Minibinder substitutions against a bacterial DUF6129 domain-containing protein

The target was a bacterial DUF6129 domain-containing protein, or possibly one domain of it.

Target sequence: MTDMAISLEQVENLTGMLVALPSGENPVPAVRAGFPELSVSRCSADDMRDEAPFRCVGDYDVFLVDTSSHCWRIIDEPAVATGVILAARS

Starting binder sequence: QEYYLFRFYKEKKGERVSVAISEDEAKSPEEHIKLVVERALKGGVSPERIREEMEEVLKKLKEIYEGLSEEELERLRRIGEEVIREYEERLR

Predicted structure:
């Protein structure tokens, strides 16, 4: 019914977008424009220091999350991901 | 939609709960801290853990709401503590 889950190809598209972004620019508007169905949070890499990212690209560690509740769960399967956390390394 | 995240260790180091508050829900720092504490409790974070991490919660709120005085932060701490106390009383 819904196609809210993302594919690995979409994850690669998202990471390519992050790499192409000018240094220091907030990635959230671009991600929201390209993936309007995803919930997005941006934080510091220190906030996520004990978690294994799904991808590390450019200035960001990218985490996939299940946002079905107010307590987001970090996952490692794109097919069930409904959101992303973008953790800035600087 | 963009979200603020508040992260808590549940019972011990290693497993954490990521409480999400949308920008639209965070209308004031008072409402913000109530939502953070309420959602952390519903997510299984113990009262003791929330109390231990309260300083980090307040630090994040100070970053989100520029201009919060130390007096205002202390009031927010008391609001968060009251939510915890109300939760603990319901468990009795």
């Amino acid at each position: 019914m819904t196609d809210m889950a993302i594919s690995l190809e979409q994850v690669e598209n998202l990471t390519g977008m992050l790499v192409a972004l000018p240094s220091g620019e907030n990635p959230v508007p671009a991600v929201r424009a390209g993936f309007p169905e995803l919930s997005v949070s941006r934080c510091s890499a220190d906030d996520m220091r004990d978690e294994a990212p799904f991808r590390c690209v450019g200035d960001y560690d990218v985490f996939l999350v299940d946002t079905s509740s107010h307590c987001w769960r970090i996952i490692d399967e794109p097919a069930v991901a409904t959101g992303v956390i973008l953790a800035a390394r600087s | 939609q963009e979200y603020y995240l508040f992260r808590f260790y549940k019972e011990k180091k290693g497993e954490r709960v990521s409480v999400a508050i949308s920008e639209d829900e965070a209308k004031s720092p008072e409402e913000h801290i109530k939502l953070v504490v309420e959602r952390a409790l519903k997510g299984g974070v113990s009262p003791e853990r929330i109390r231990e991490e309260m300083e980090e919660v307040l630090k994040k709120l100070k970053e989100i709401y520029e201009g919060l005085s130390e007096e205002e932060l202390e009031r927010l701490r008391r609001i968060g503590e009251e939510v915890i106390r109300e939760y603990e009383e319901r468990l009795r």

All structures and binding outcomes described here came from computation, and none was measured.

The first mutant, Arg7Ser/Lys60His, took the starting binder as its template. Arg7, on the binder's first strand, had touched target Met48, the Asp47 backbone and, through a salt bridge, Glu51. Lys60, on its second helix, had paired with target Asp47. Predicted binding was greatly reduced. The binder could not be placed reliably, possibly because two positive charges facing an acidic patch were gone.

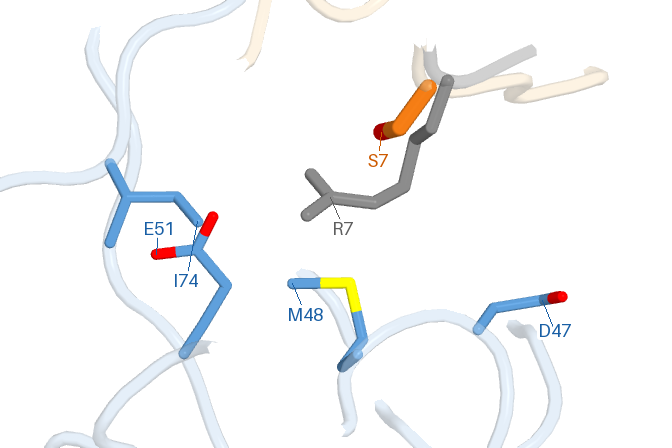
Arg7Ser laid onto the template's pose, with the old side chain gray, the new one orange and target Asp47, Met48, Glu51 and Ile74 blue. Here and below, any dashes link polar atoms that lie close in one sampled model; only those that persist from model to model count as bonds in the text.

Tyr9His/Ser18Asp changed one residue on each strand. Tyr9 had hydrogen-bonded to target Asp50, and Ser18 had paired backbones with target Trp72. The mutant was inferior by the score. His9 made no lasting contact, while Asp18 kept the backbone bond. An added negative charge near the target's acidic loop may have been unfavorable.

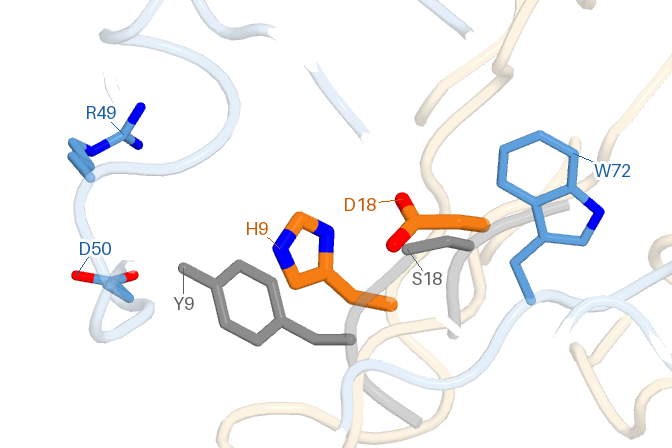
Ser18Asp and Tyr9His with target Arg49, Asp50 and Trp72.

In Glu2Trp/Arg39Thr, the binder's N-terminal Glu2 had rested against target Val28, and Arg39, on the first helix, against target His70. Predicted binding was essentially unchanged, so the template stayed. Trp2 spread over target Val28, Arg32, Val40, Ser41 and Arg42, and Thr39 still met His70. Covering more of this partly polar surface brought no evident benefit.

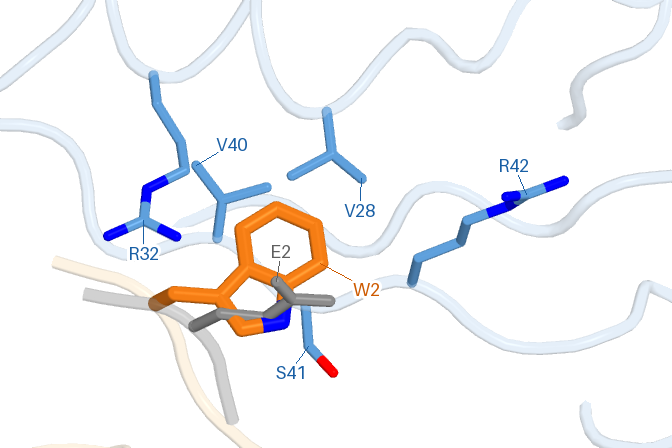
Glu2Trp with target Val28, Arg32, Val40, Ser41 and Arg42.

Glu2Arg/Lys60His replaced the residues that had touched target Val28 and Asp47, respectively. The pair was predicted to weaken binding. No dependable binding mode emerged. Arg2 may have been repelled by target Arg32 and Arg42, although His60 could also have been responsible.

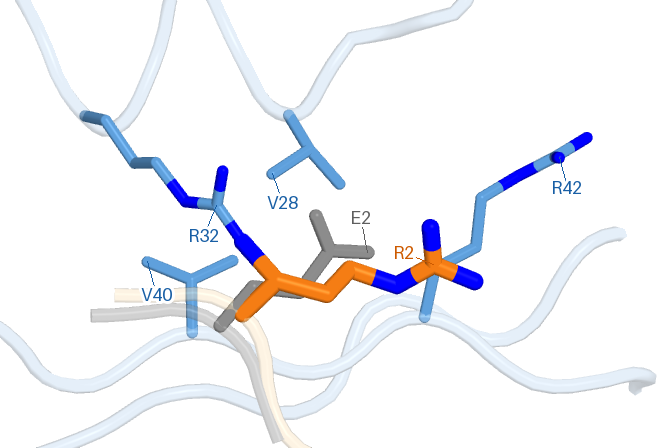
Glu2Arg with target Val28, Arg32, Val40 and Arg42.

Tyr3Ser/Lys60Arg again changed the lysine paired with target Asp47. Tyr3, on the first strand, had lain against target Ser39 and Trp72 and bonded through its backbone to Val40 and Ser41. The substitutions were predicted to be tolerated, but were not kept. Ser3 retained the backbone bonds and the Trp72 contact, while Arg60 only grazed target Arg42. Neither the ring nor the salt bridge seemed essential here.

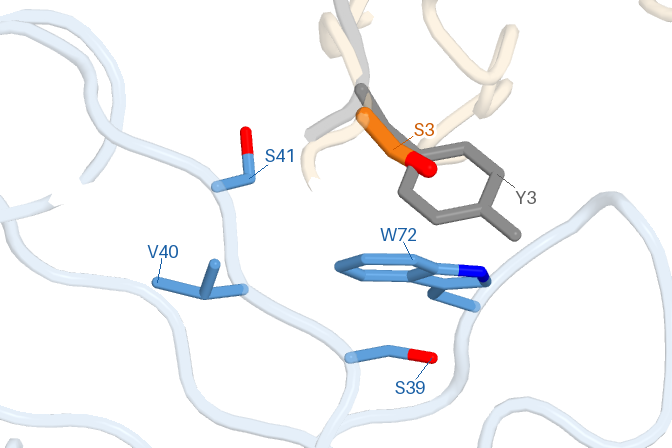
Tyr3Ser with target Ser39, Val40, Ser41 and Trp72.

Tyr3Phe/Arg39Asn removed the hydroxyl from that same tyrosine and shortened the side chain lying on target His70. The mutant was level with the template by the score and was not adopted. Phe3 reproduced the tyrosine's contacts, suggesting that the hydroxyl was dispensable. Asn39 stayed on His70, joined by binder Ile21 and Glu25.

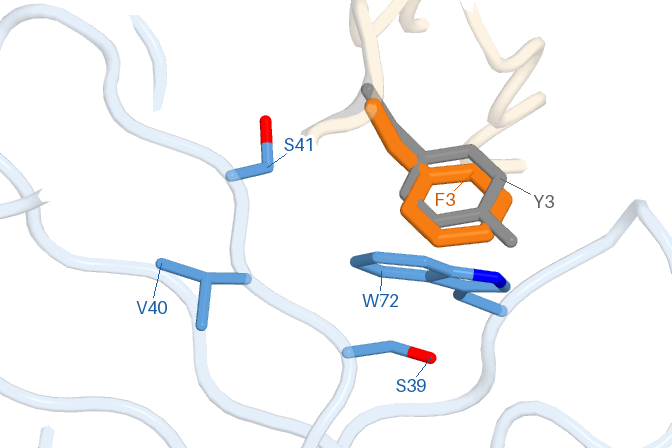
Tyr3Phe with target Ser39, Val40, Ser41 and Trp72.

Leu5Phe enlarged a first-strand residue that had nestled among target Ser41, Trp72 and Ile85. By the model, this mutant was less likely to bind. Its placement on the target was uncertain, perhaps because a rigid ring did not fit the space that leucine had occupied.

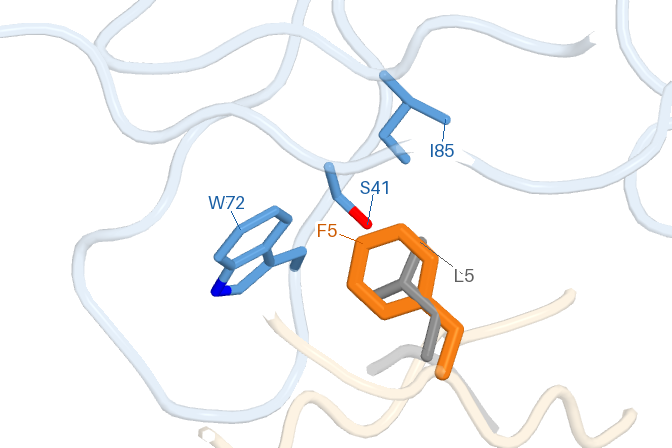
Leu5Phe with target Ser41, Trp72 and Ile85.

In Gln1Asn/Tyr9Phe, Gln1 had paired backbones with target Val40, and Tyr9 had bonded to target Asp50. Predicted binding was about the same, and the template was retained. Asn1 kept the backbone bond and Phe9 had no persistent contact, so the bond to Asp50 probably contributed little.

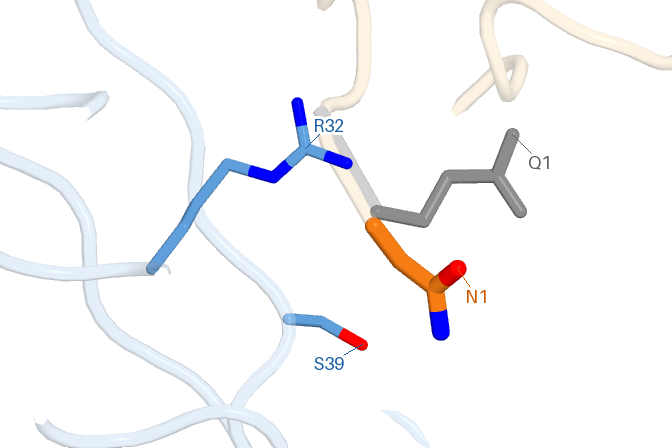
Gln1Asn with target Arg32 and Ser39.

Val17Pro/Ser18Ile altered second-strand neighbors that had touched target Cys71 and the Trp72 backbone. The combination was predicted to be damaging. Both contacts survived, and Ile18 added packing against target Trp72 and Ile74, but binder Ala20 lost its backbone bond to target His70. Proline, which suits strands poorly, may have distorted the pairing, though its effect was not isolated.

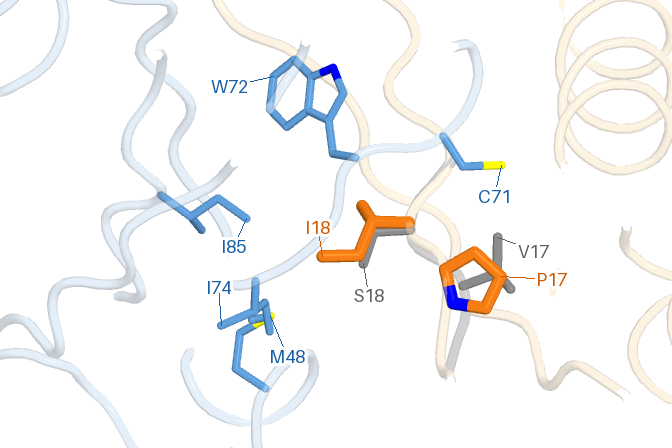
Ser18Ile and Val17Pro with target Met48, Cys71, Trp72, Ile74 and Ile85.

Gln1Ser/Glu66Gly changed the terminal residue bonded to target Val40 and a loop residue with no regular target contact. Predicted binding was improved, and the mutant became the template. Ser1 kept the backbone bond, Gly66 stayed off the target, and binder Arg16 lost its salt bridge to target Asp50. These contacts did not explain the gain.

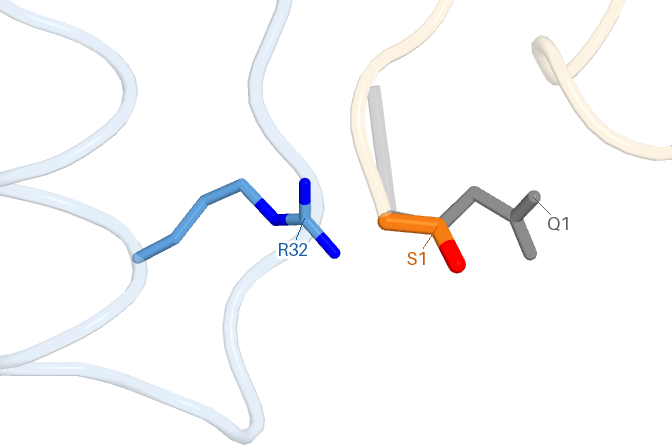
Gln1Ser with target Arg32.

In Ser1Tyr/Tyr9Gln, Ser1 had held the backbone bond to target Val40, while Tyr9 by then only brushed target Arg49. The mutant was inferior to the new template by the score. Tyr1 lost that bond and merely skimmed target Arg32 and Val40, Gln9 found no stable partner, and binder Arg16 let go of the target Asp47 backbone. A bulky first residue may have frayed the strand pairing.

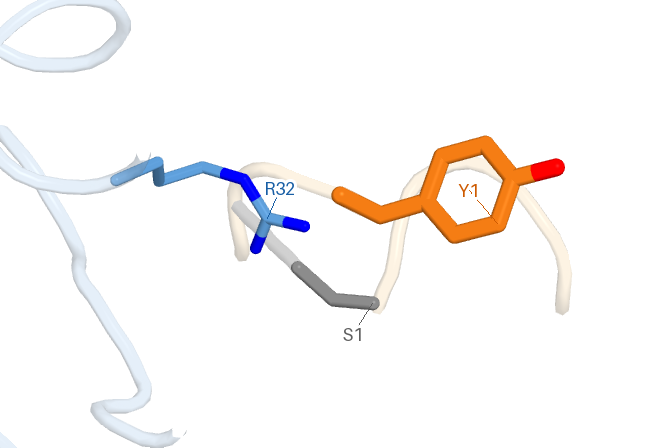
Ser1Tyr with target Arg32.

Glu63Arg reversed a charge on the second helix, at a residue with no consistent target contact. It was predicted to be tolerated without benefit and was not carried forward. Binder Arg16 regained its salt bridge to target Asp50, but Arg63 itself engaged nothing, which probably accounted for the lack of effect.

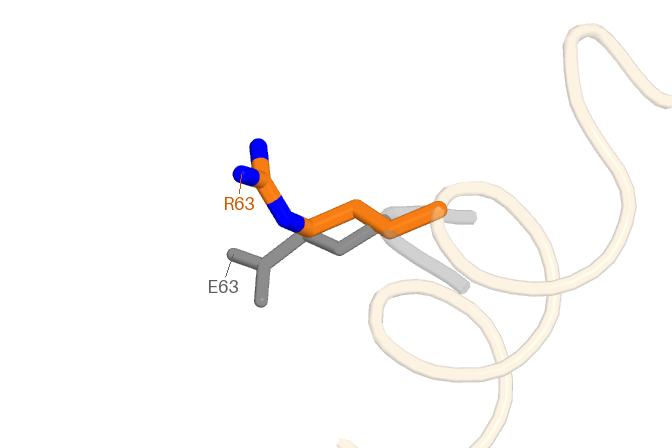
Glu63Arg, with no target residue near enough to be drawn.

Ser18Tyr/Arg39Tyr replaced the serine paired with the target Trp72 backbone and the arginine that lay against, and now hydrogen-bonded to, target His70. The pair was predicted to strengthen binding and entered the template. Tyr18 kept the backbone bond, packed against target Met48, Glu51 and Ile74, and hydrogen-bonded to Glu51. Tyr39 remained on His70. Binder Arg7 switched from target Glu51 to Asp50, and binder Glu2 paired with target Arg42. Tyr18 plausibly suited this mixed patch with its nonpolar ring and polar tip, but it was not tested alone.

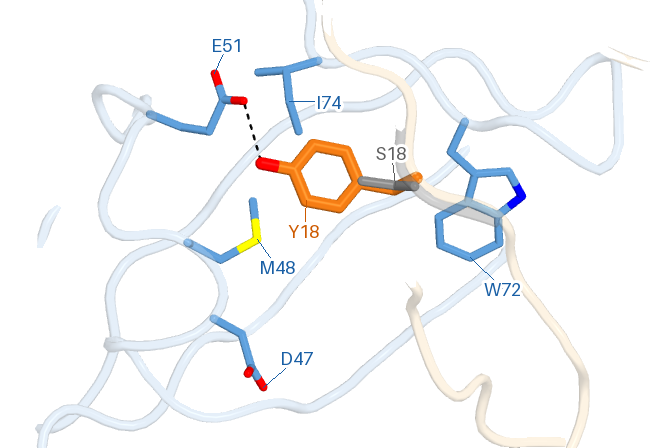
Ser18Tyr with target Asp47, Met48, Glu51, Trp72 and Ile74.

Tyr39Asn exchanged the ring resting on target His70 for a small amide. Predicted binding was greatly improved, making this the template. Asn39 only lightly touched target His70 and Cys71, while the binder's first strand adjusted: Tyr3 paired backbones with target Arg42, and Leu5 moved from target Ser41 to Cys43. Less bulk may have let the binder settle differently. The benefit probably depended on context, since Asn39 had brought no gain when it replaced arginine alongside Phe3.

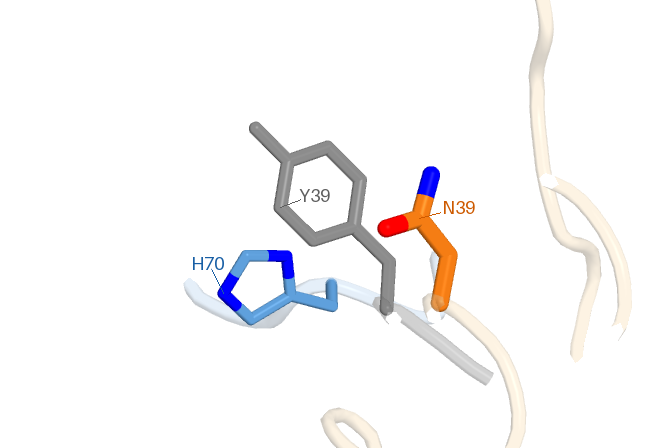
Tyr39Asn with target His70.

Arg16Gly removed a second-strand side chain that had bonded to the target Asp50 backbone and formed a salt bridge with target Glu51. By the model, the mutant was far less likely to bind. Gly16 scarcely reached Glu51, the binder shifted, and Glu2 and Tyr3 lost their bonds to target Arg42. Loss of a charged anchor was the likely cause, perhaps compounded by glycine's flexibility.

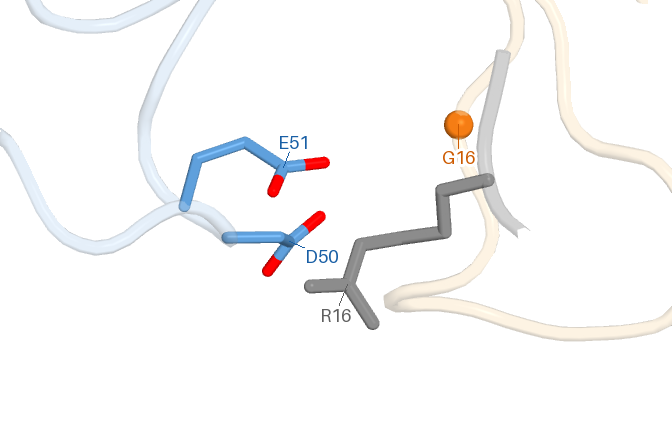
Arg16Gly with target Asp50 and Glu51.

Arg16Tyr put a large neutral residue in place of the same arginine, the partner of target Asp50 and Glu51. It was predicted to be severely damaging. Tyr16 leaned on Asp50 without either polar bond, and the links to target Arg42 again disappeared. Together with the glycine result, this suggested that size could not replace arginine's charge and hydrogen bonding.

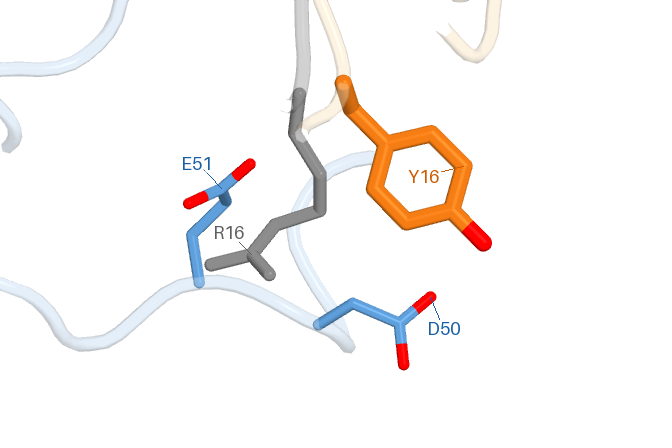
Arg16Tyr with target Asp50 and Glu51.

Val19Phe enlarged a second-strand residue that had made only glancing contact with target His70 and Cys71. It was predicted to weaken binding sharply. Phe19 hardly touched His70, yet the binder moved, and its Tyr3 went back to pairing with target Val40 instead of Arg42. The ring may have disturbed the binder's own packing or its seating on the target.

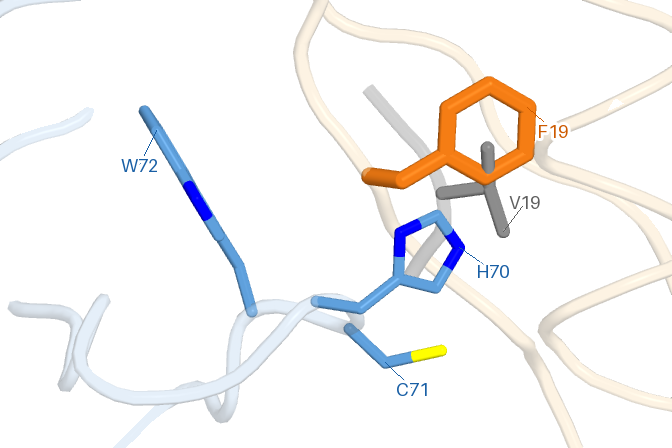
Val19Phe with target His70, Cys71 and Trp72.

The best design overall was the template produced by Tyr39Asn, which differed from the start by Gln1Ser/Ser18Tyr/Arg39Asn/Glu66Gly. It was far superior to the starting binder by the score, and its interface was predicted with confidence.

Final binder sequence: SEYYLFRFYKEKKGERVYVAISEDEAKSPEEHIKLVVENALKGGVSPERIREEMEEVLKKLKEIYGGLSEEELERLRRIGEEVIREYEERLR

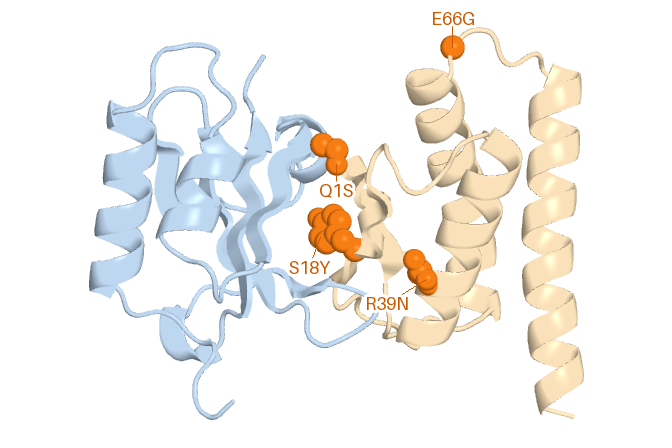
The final complex, with the target pale blue, the binder pale orange and side chains that differ from the start as orange spheres.

The predictions favored a binder that paired backbones with two target strands, through binder Tyr3 at target Arg42 and binder Tyr18 at target Trp72. They also favored positive charges facing the target's acidic patch. The clearest case was Arg16 at target Glu51, supported by Arg7 at target Asp50 and, less critically, Lys60 at target Asp47. Binder Glu2 supplied the opposite charge for target Arg42. The preferred combination had tyrosine at position 18 reaching target Glu51 and Ile74, a small polar residue at 39, and modest nonpolar side chains at 5, 17, 19 and 20. The predictions argued against losing the arginine at 16 or placing phenylalanine at 5 or 19. Less certainly, because they appeared only in double mutants, they also disfavored tyrosine at 1, arginine at 2, serine at 7, proline at 17, aspartate at 18 and histidine at 60.